The target was Immunity protein 53, from Pseudomonadota: MKQFNSLSELLNNSHYLNHNEWIYTNLDLWHQNPNDCIFYYITDDYINNLNDDEVYLDDEGLEMPIAVQSLNLGSFLIIGEIAYIYDKNDKNIDKTIDEINHYREFDGFL

The starting nanobody, numbered sequentially along its chain, was: QVQLVESGGGLVQAGGSLRLSCAASGLRVIFDAVGWFRQAPGKEREFVAAINAKGGTDYADSVKGRFTISRDNSKNTQYLQMNSLKPEDTAVYYCAASRARSPLLLGLFDYWGQGTQVTVSS

Co-folded model of the target and the binder:
Amino acid sequence: MKQFNSLSELLNNSHYLNHNEWIYTNLDLWHQNPNDCIFYYITDDYINNLNDDEVYLDDEGLEMPIAVQSLNLGSFLIIGEIAYIYDKNDKNIDKTIDEINHYREFDGFL
Amino acid sequence: QVQLVESGGGLVQAGGSLRLSCAASGLRVIFDAVGWFRQAPGKEREFVAAINAKGGTDYADSVKGRFTISRDNSKNTQYLQMNSLKPEDTAVYYCAASRARSPLLLGLFDYWGQGTQVTVSS
Repeated sequence: MKQFNSLSELLNNSHYLNHNEWIYTNLDLWHQNPNDCIFYYITDDYINNLNDDEVYLDDEGLEMPIAVQSLNLGSFLIIGEIAYIYDKNDKNIDKTIDEINHYREFDGFL
Repeated sequence: QVQLVESGGGLVQAGGSLRLSCAASGLRVIFDAVGWFRQAPGKEREFVAAINAKGGTDYADSVKGRFTISRDNSKNTQYLQMNSLKPEDTAVYYCAASRARSPLLLGLFDYWGQGTQVTVSS
């Protein structure tokens, strides 16, 4: 799994990641201050290769690595969605944050 | 890995009905959208119907009122009920899936089945 210490770091690396894989973050912290969030790239293959004692079920009923359980991660967006929104907003971070929030709430764009 | 297998295609007379099924594995039902596309000989693949994880549906204008998409998340299966079939509906029908919330808006249907033939005779 990979860790990105800011949305900017994630966005700068998004072209090297599998666009159909999920990004996870602390969703409560995202709603408070997106600039403080840490983003985790955890592939389905990584999770599927864990032993039964290395996973927990999260609040959505998804198997997740026990190693990240204390971080209170939630499913944020897939890489493809994040990259699309970033490019759509001319790679402007603040506009990208606003559009991510709208997209996650309304399944559509401003 | 997402895998999609279609069934239920065949030959039917105009005005008849068919129900297509798509069995899926590797979908996360909370976030994944599923749908159907079709391709007639010599034509581009076109959108038919989609249903998102929240149950929201979308249809091509040419099939509205005749086709109904549904999903059974406990079986990881989606269905396309096709009623009042016309010869113009003759095509290979492809099951499609996306992990995106709004794949039609983003153009992000990346998982495809092999297709099932539907032939509507006059």

Every structure and binding effect described here was computed, and none was measured.

## Trial 1: Positions 101 and 102

The prediction was that R101E with S102F greatly weakened binding relative to the starting design, which remained the incumbent. In CDR3, Arg101 had formed a salt bridge with target Asp107 and backbone hydrogen bonds to target Glu81 and Tyr103, while Ser102 also bonded to Tyr103. The variant could not be placed reliably. Glutamate near two acids, or phenylalanine crowding a small residue's space, might explain this.

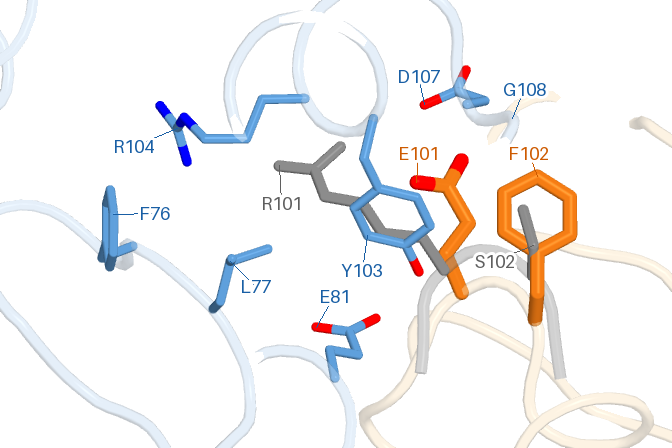
R101E and S102F near target Glu81, Tyr103 and Asp107, with old side chains gray, new ones orange and target residues blue. Only one of the repeated predictions is pictured each time, with dashes for its possible hydrogen bonds; the description keeps to bonds found in a majority of the models.

## Trial 2: CDR1 and CDR3

What F31D, R101Y, L105G and L106R did to predicted binding was reduce it sharply. Binder Phe31 had made no stable contact, but Leu105 had rested against target Phe109, and Leu106 against Glu81, Tyr84, Tyr103 and Phe109. No dependable complex emerged, plausibly because both leucines left this aromatic patch and the Arg101 charge went too.

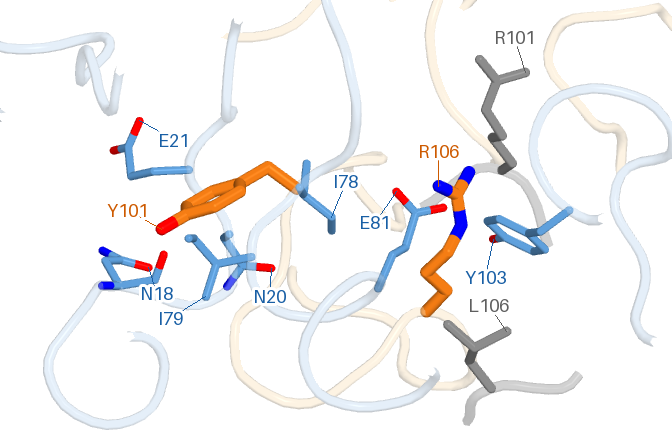
R101Y and L106R overlaid on the earlier design's pose, with target Ile78, Glu81 and Tyr103.

## Trial 3: Two lysines

For the R28K, D110K variant, predicted affinity fell steeply. Arg28 in CDR1 had lain against target Trp22 and Leu62 and hydrogen-bonded to Tyr24, while binder Asp110 touched target Asn20. The new binding mode was uncertain. Lysine lacks arginine's flat guanidinium group, but the charge reversal at 110 could equally have been responsible.

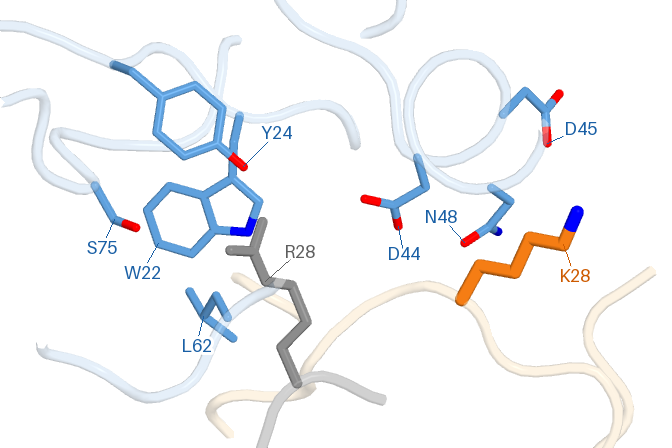
R28K overlaid on the earlier design's pose, with target Trp22, Tyr24 and Leu62.

## Trial 4: Positions 99 to 102

For this binder, R99Y, A100R, R101M and S102N together severely hindered predicted binding. Arg99 had paired with target Glu21 and Asp44 and leaned on Trp22 and Ile78, and Ala100 had sat against target Glu81. With four consecutive contact residues replaced and no trustworthy pose, no single cause could be identified.

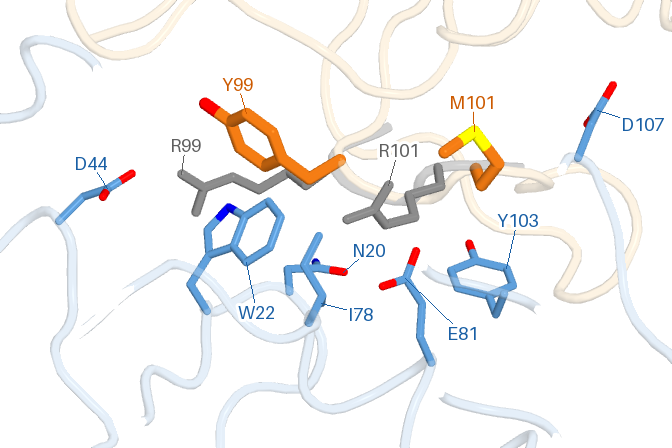
R99Y and R101M with target Trp22, Asp44, Ile78, Glu81 and Asp107.

## Trial 5: Positions 100 and 102

A100H with S102N left the nanobody a far weaker predicted binder, without a well-defined position on the target. Both substitutions enlarged small residues, which had lain against target Glu81 and Tyr103 respectively. Crowding was one possible explanation.

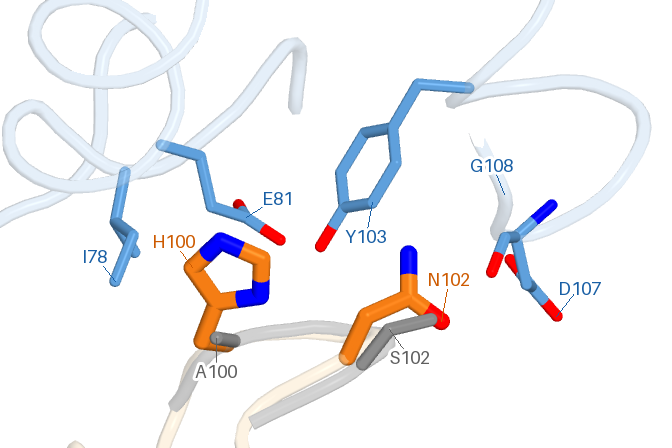
A100H and S102N overlaid on the earlier design's pose, with target Glu81 and Tyr103.

## Trial 6: Positions 101 and 111

R101H with Y111T was expected to weaken binding greatly, and its pose was unresolved. Histidine, shorter than arginine and mostly neutral, would struggle to keep the salt bridge to target Asp107. Threonine also removed the ring that had touched target Asn20.

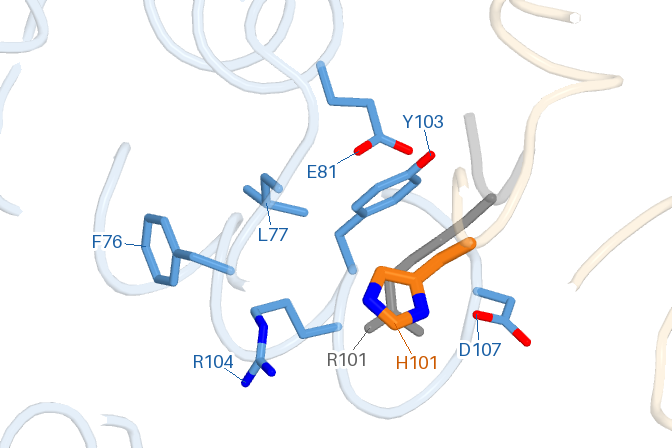
R101H with target Glu81, Tyr103, Arg104 and Asp107.

## Trial 7: Positions 106 and 110

The effect of L106P and D110N on predicted binding was a large reduction, with no credible docking. Proline restricts the backbone and cannot donate a backbone hydrogen bond, so it may have distorted CDR3 where Leu106 had met the target's aromatic patch. Neutralizing binder Asp110, beside target Asn20, could also have contributed.

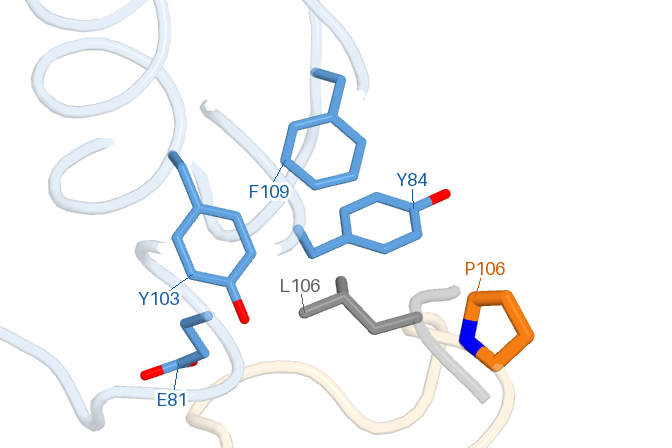
L106P overlaid on the earlier design's pose, with target Glu81, Tyr84, Tyr103 and Phe109.

## Trial 8: Positions 99 and 106

For the R99K, L106P variant, computed affinity dropped far below the incumbent's, and the placement was again unreliable. Lysine kept the charge that Arg99 had offered target Glu21 and Asp44. The recurring proline was therefore the likelier suspect, although it was never tested alone.

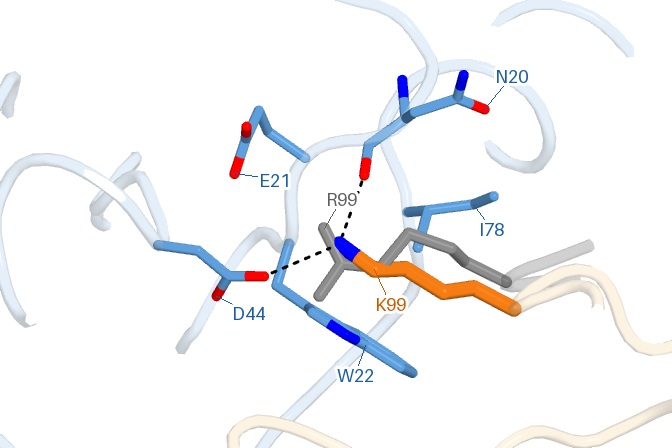
R99K with target Asn20, Glu21, Trp22, Asp44 and Ile78.

## Trial 9: CDR1 and CDR2

V29F, A33S, K54R and G56D together helped predicted binding greatly, and this variant became the incumbent. Binder Phe29 reached target Asp44, whereas valine had made no lasting contact. Arg54 kept lysine's salt bridge to target Asp107. Ser33, like alanine, had no persistent partner, and binder Asp56 brought a potentially repulsive charge near target Asp107. The added phenylalanine surface may have helped, but the substitutions could only be credited together.

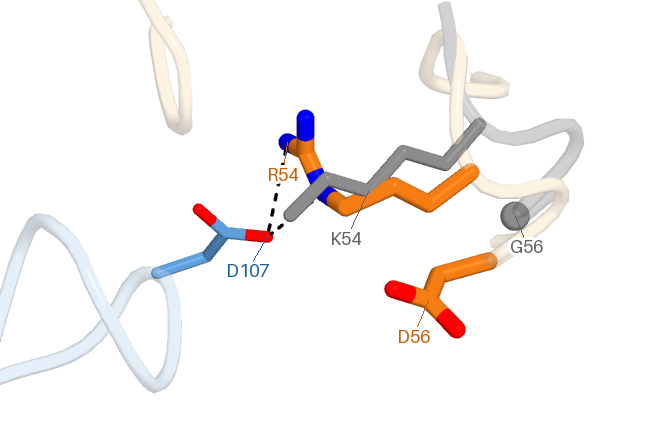
K54R and G56D with target Asp107.

## Trial 10: Positions 56 and 102

D56R with S102K made the nanobody a much weaker predicted binder than the new incumbent, with no convincing pose. Arginine at 56 removed a like-charge pairing with target Asp107, which looked favorable on paper. However, a long lysine at 102 may not have fitted beside target Tyr103, and both new positive charges joined a region already holding binder Arg54 and Arg101.

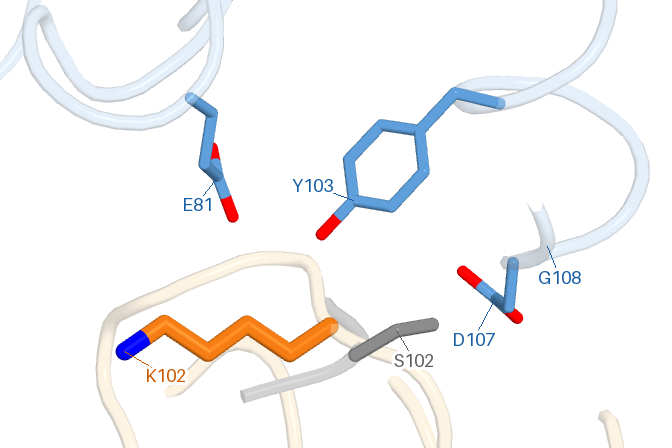
S102K with target Glu81, Tyr103 and Asp107.

## Trial 11: Positions 28 and 29

The prediction was that R28H with F29N weakened binding. In the incumbent, Arg28 had shifted to form a salt bridge with target Asp44 and lie against Ile47. His28 only grazed target Asn48 and Leu62, while Asn29 contacted Leu62 instead of Asp44. Losing both the charge pair and the large aromatic surface probably accounted for the decline.

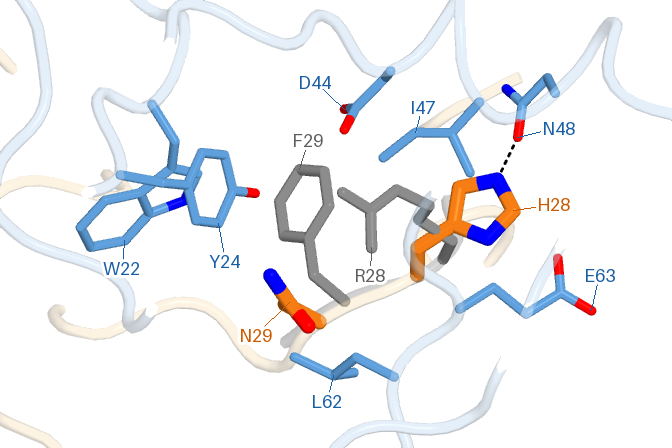
R28H and F29N with target Asp44, Ile47, Asn48 and Leu62.

## Trial 12: Across CDR3

What R101T, L105M, L106F and Y111L did to modelled binding was lower it drastically, leaving the pose undetermined. Positions 105 and 106 stayed hydrophobic but changed shape, and 111 lost its ring. Threonine could not reproduce the Arg101 salt bridge to target Asp107, a plausible but unisolated cause.

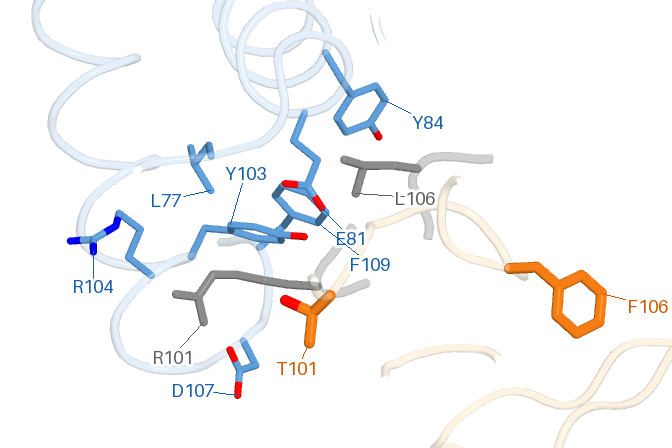
R101T and L106F with target Glu81, Tyr84, Tyr103, Asp107 and Phe109.

## Trial 13: Positions 102 and 105

For the S102N, L105D variant, predicted affinity stayed about level, and the incumbent was retained. Asn102 preserved serine's hydrogen bonds to target Tyr103 and the Asp107 backbone. Binder Asp105 merely brushed target Tyr84 and Phe109, suggesting that leucine's contact with Phe109 was dispensable. This tolerance of Asn102 pointed to A100H as the problem in trial 5, though the background differed.

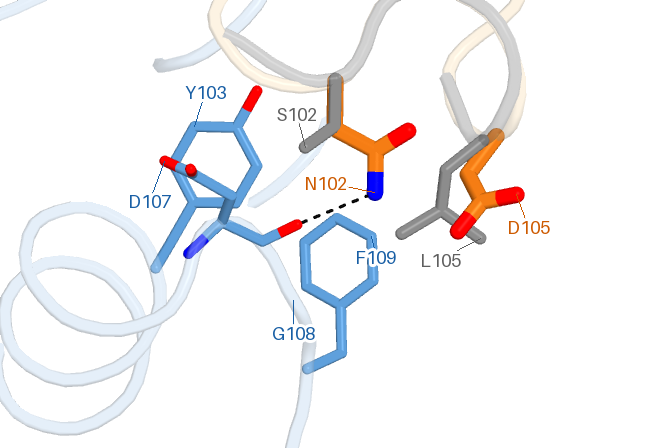
S102N and L105D with target Tyr103, Asp107 and Phe109.

## Trial 14: Positions 32 and 110

For this binder, D32L with D110G helped predicted binding, and the variant became the incumbent. Position 32 had no consistent contact before or after. Gly110 gave up aspartate's hydrogen bond to target His19 and scarcely reached Asn20. Elsewhere, binder Phe29 settled against target Trp22 and Leu62, and Arg54 gained a hydrogen bond to the target Glu105 backbone. The benefit may have come indirectly, through loop repositioning or reduced negative charge facing an acidic target.

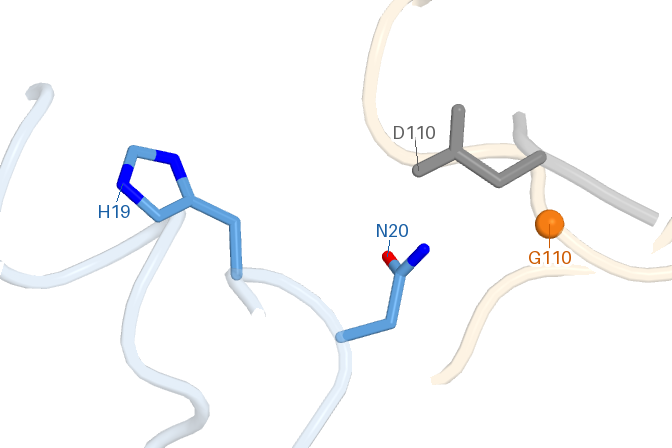
D110G with target His19 and Asn20.

## Trial 15: Positions 29 and 101

F29L with R101K left the nanobody a far poorer predicted binder, whose placement was uncertain. Leucine offered less surface than phenylalanine for target Trp22 and Leu62. Lysine kept the charge but lacked the guanidinium shape of Arg101, which had nestled against target Tyr103, Arg104 and Asp107. Even conservative substitutions were costly as a pair.

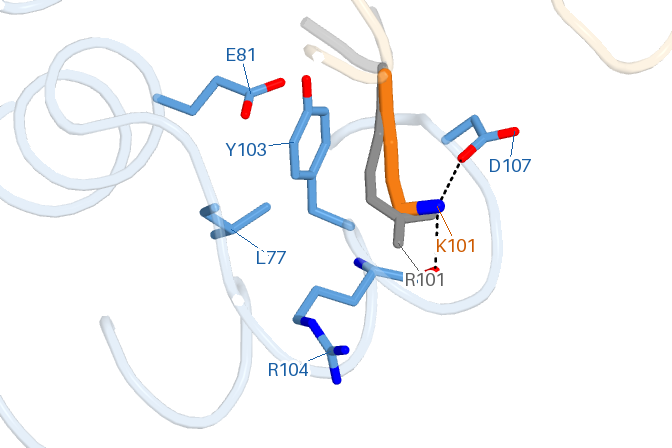
R101K with target Glu81, Tyr103, Arg104 and Asp107.

## Trial 16: Positions 99 and 107

R99L with G107D was predicted to strengthen binding, and both were carried forward. Leu99 kept the contacts with target Trp22 and Ile78 but surrendered arginine's salt bridges to Glu21 and Asp44 and its hydrogen bond to the Asn20 backbone. Binder position 107 had no stable target contact as glycine or aspartate. Leucine may have suited this nonpolar spot without the cost of desolvating a charge, although the two substitutions were not separated.

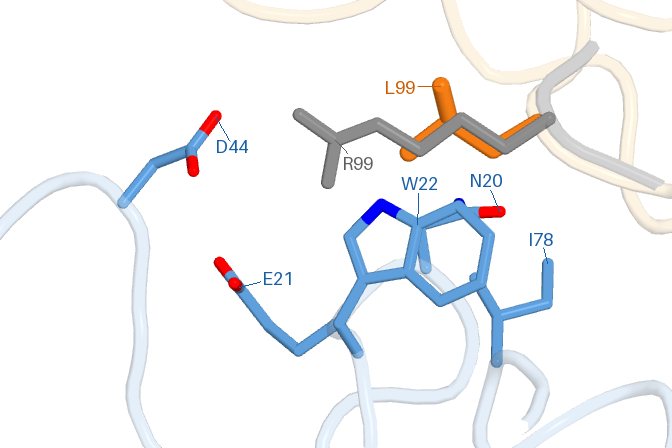
R99L with target Glu21, Trp22, Asp44 and Ile78.

## What the target wanted

The best design combined V29F, D32L, A33S, K54R, G56D, R99L, G107D and D110G. It had a confidently modelled interface and far better predicted binding than the start.

Its sequence was: QVQLVESGGGLVQAGGSLRLSCAASGLRFIFLSVGWFRQAPGKEREFVAAINARGDTDYADSVKGRFTISRDNSKNTQYLQMNSLKPEDTAVYYCAASLARSPLLLDLFGYWGQGTQVTVSS

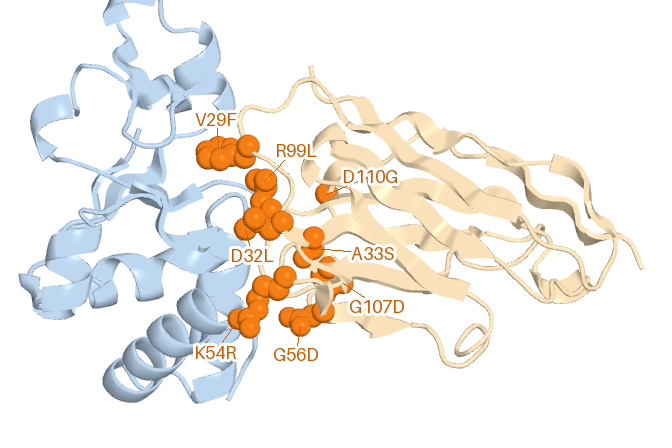
The final complex, with the target pale blue, the binder pale orange and side chains that differ from the start as orange spheres.

The predictions favored hydrophobic cover for target Trp22, with an aromatic residue at binder position 29 also reaching Leu62 and a leucine at 99 also reaching Ile78. They favored arginines at 28, paired with target Asp44, at 54, bonding to the target Glu105 and Phe106 backbone, and at 101, paired with target Asp107. Every variant replacing Arg101 fared far worse, although each carried other substitutions.

In the rest of CDR3, the predictions favored a small residue at 100 against target Glu81 and a compact polar one at 102 against Tyr103. Leu108 covered target Gly80 and Glu81, and Leu105 met Tyr84 and Phe109 but appeared replaceable. Leu106 was no longer among the final contacts, yet no variant altering it fared well.

The choices to avoid, judging from combined substitutions, were replacing Arg28, Phe29 or Arg101, adding bulk at 100, placing a large side chain at 102, and putting proline at 106.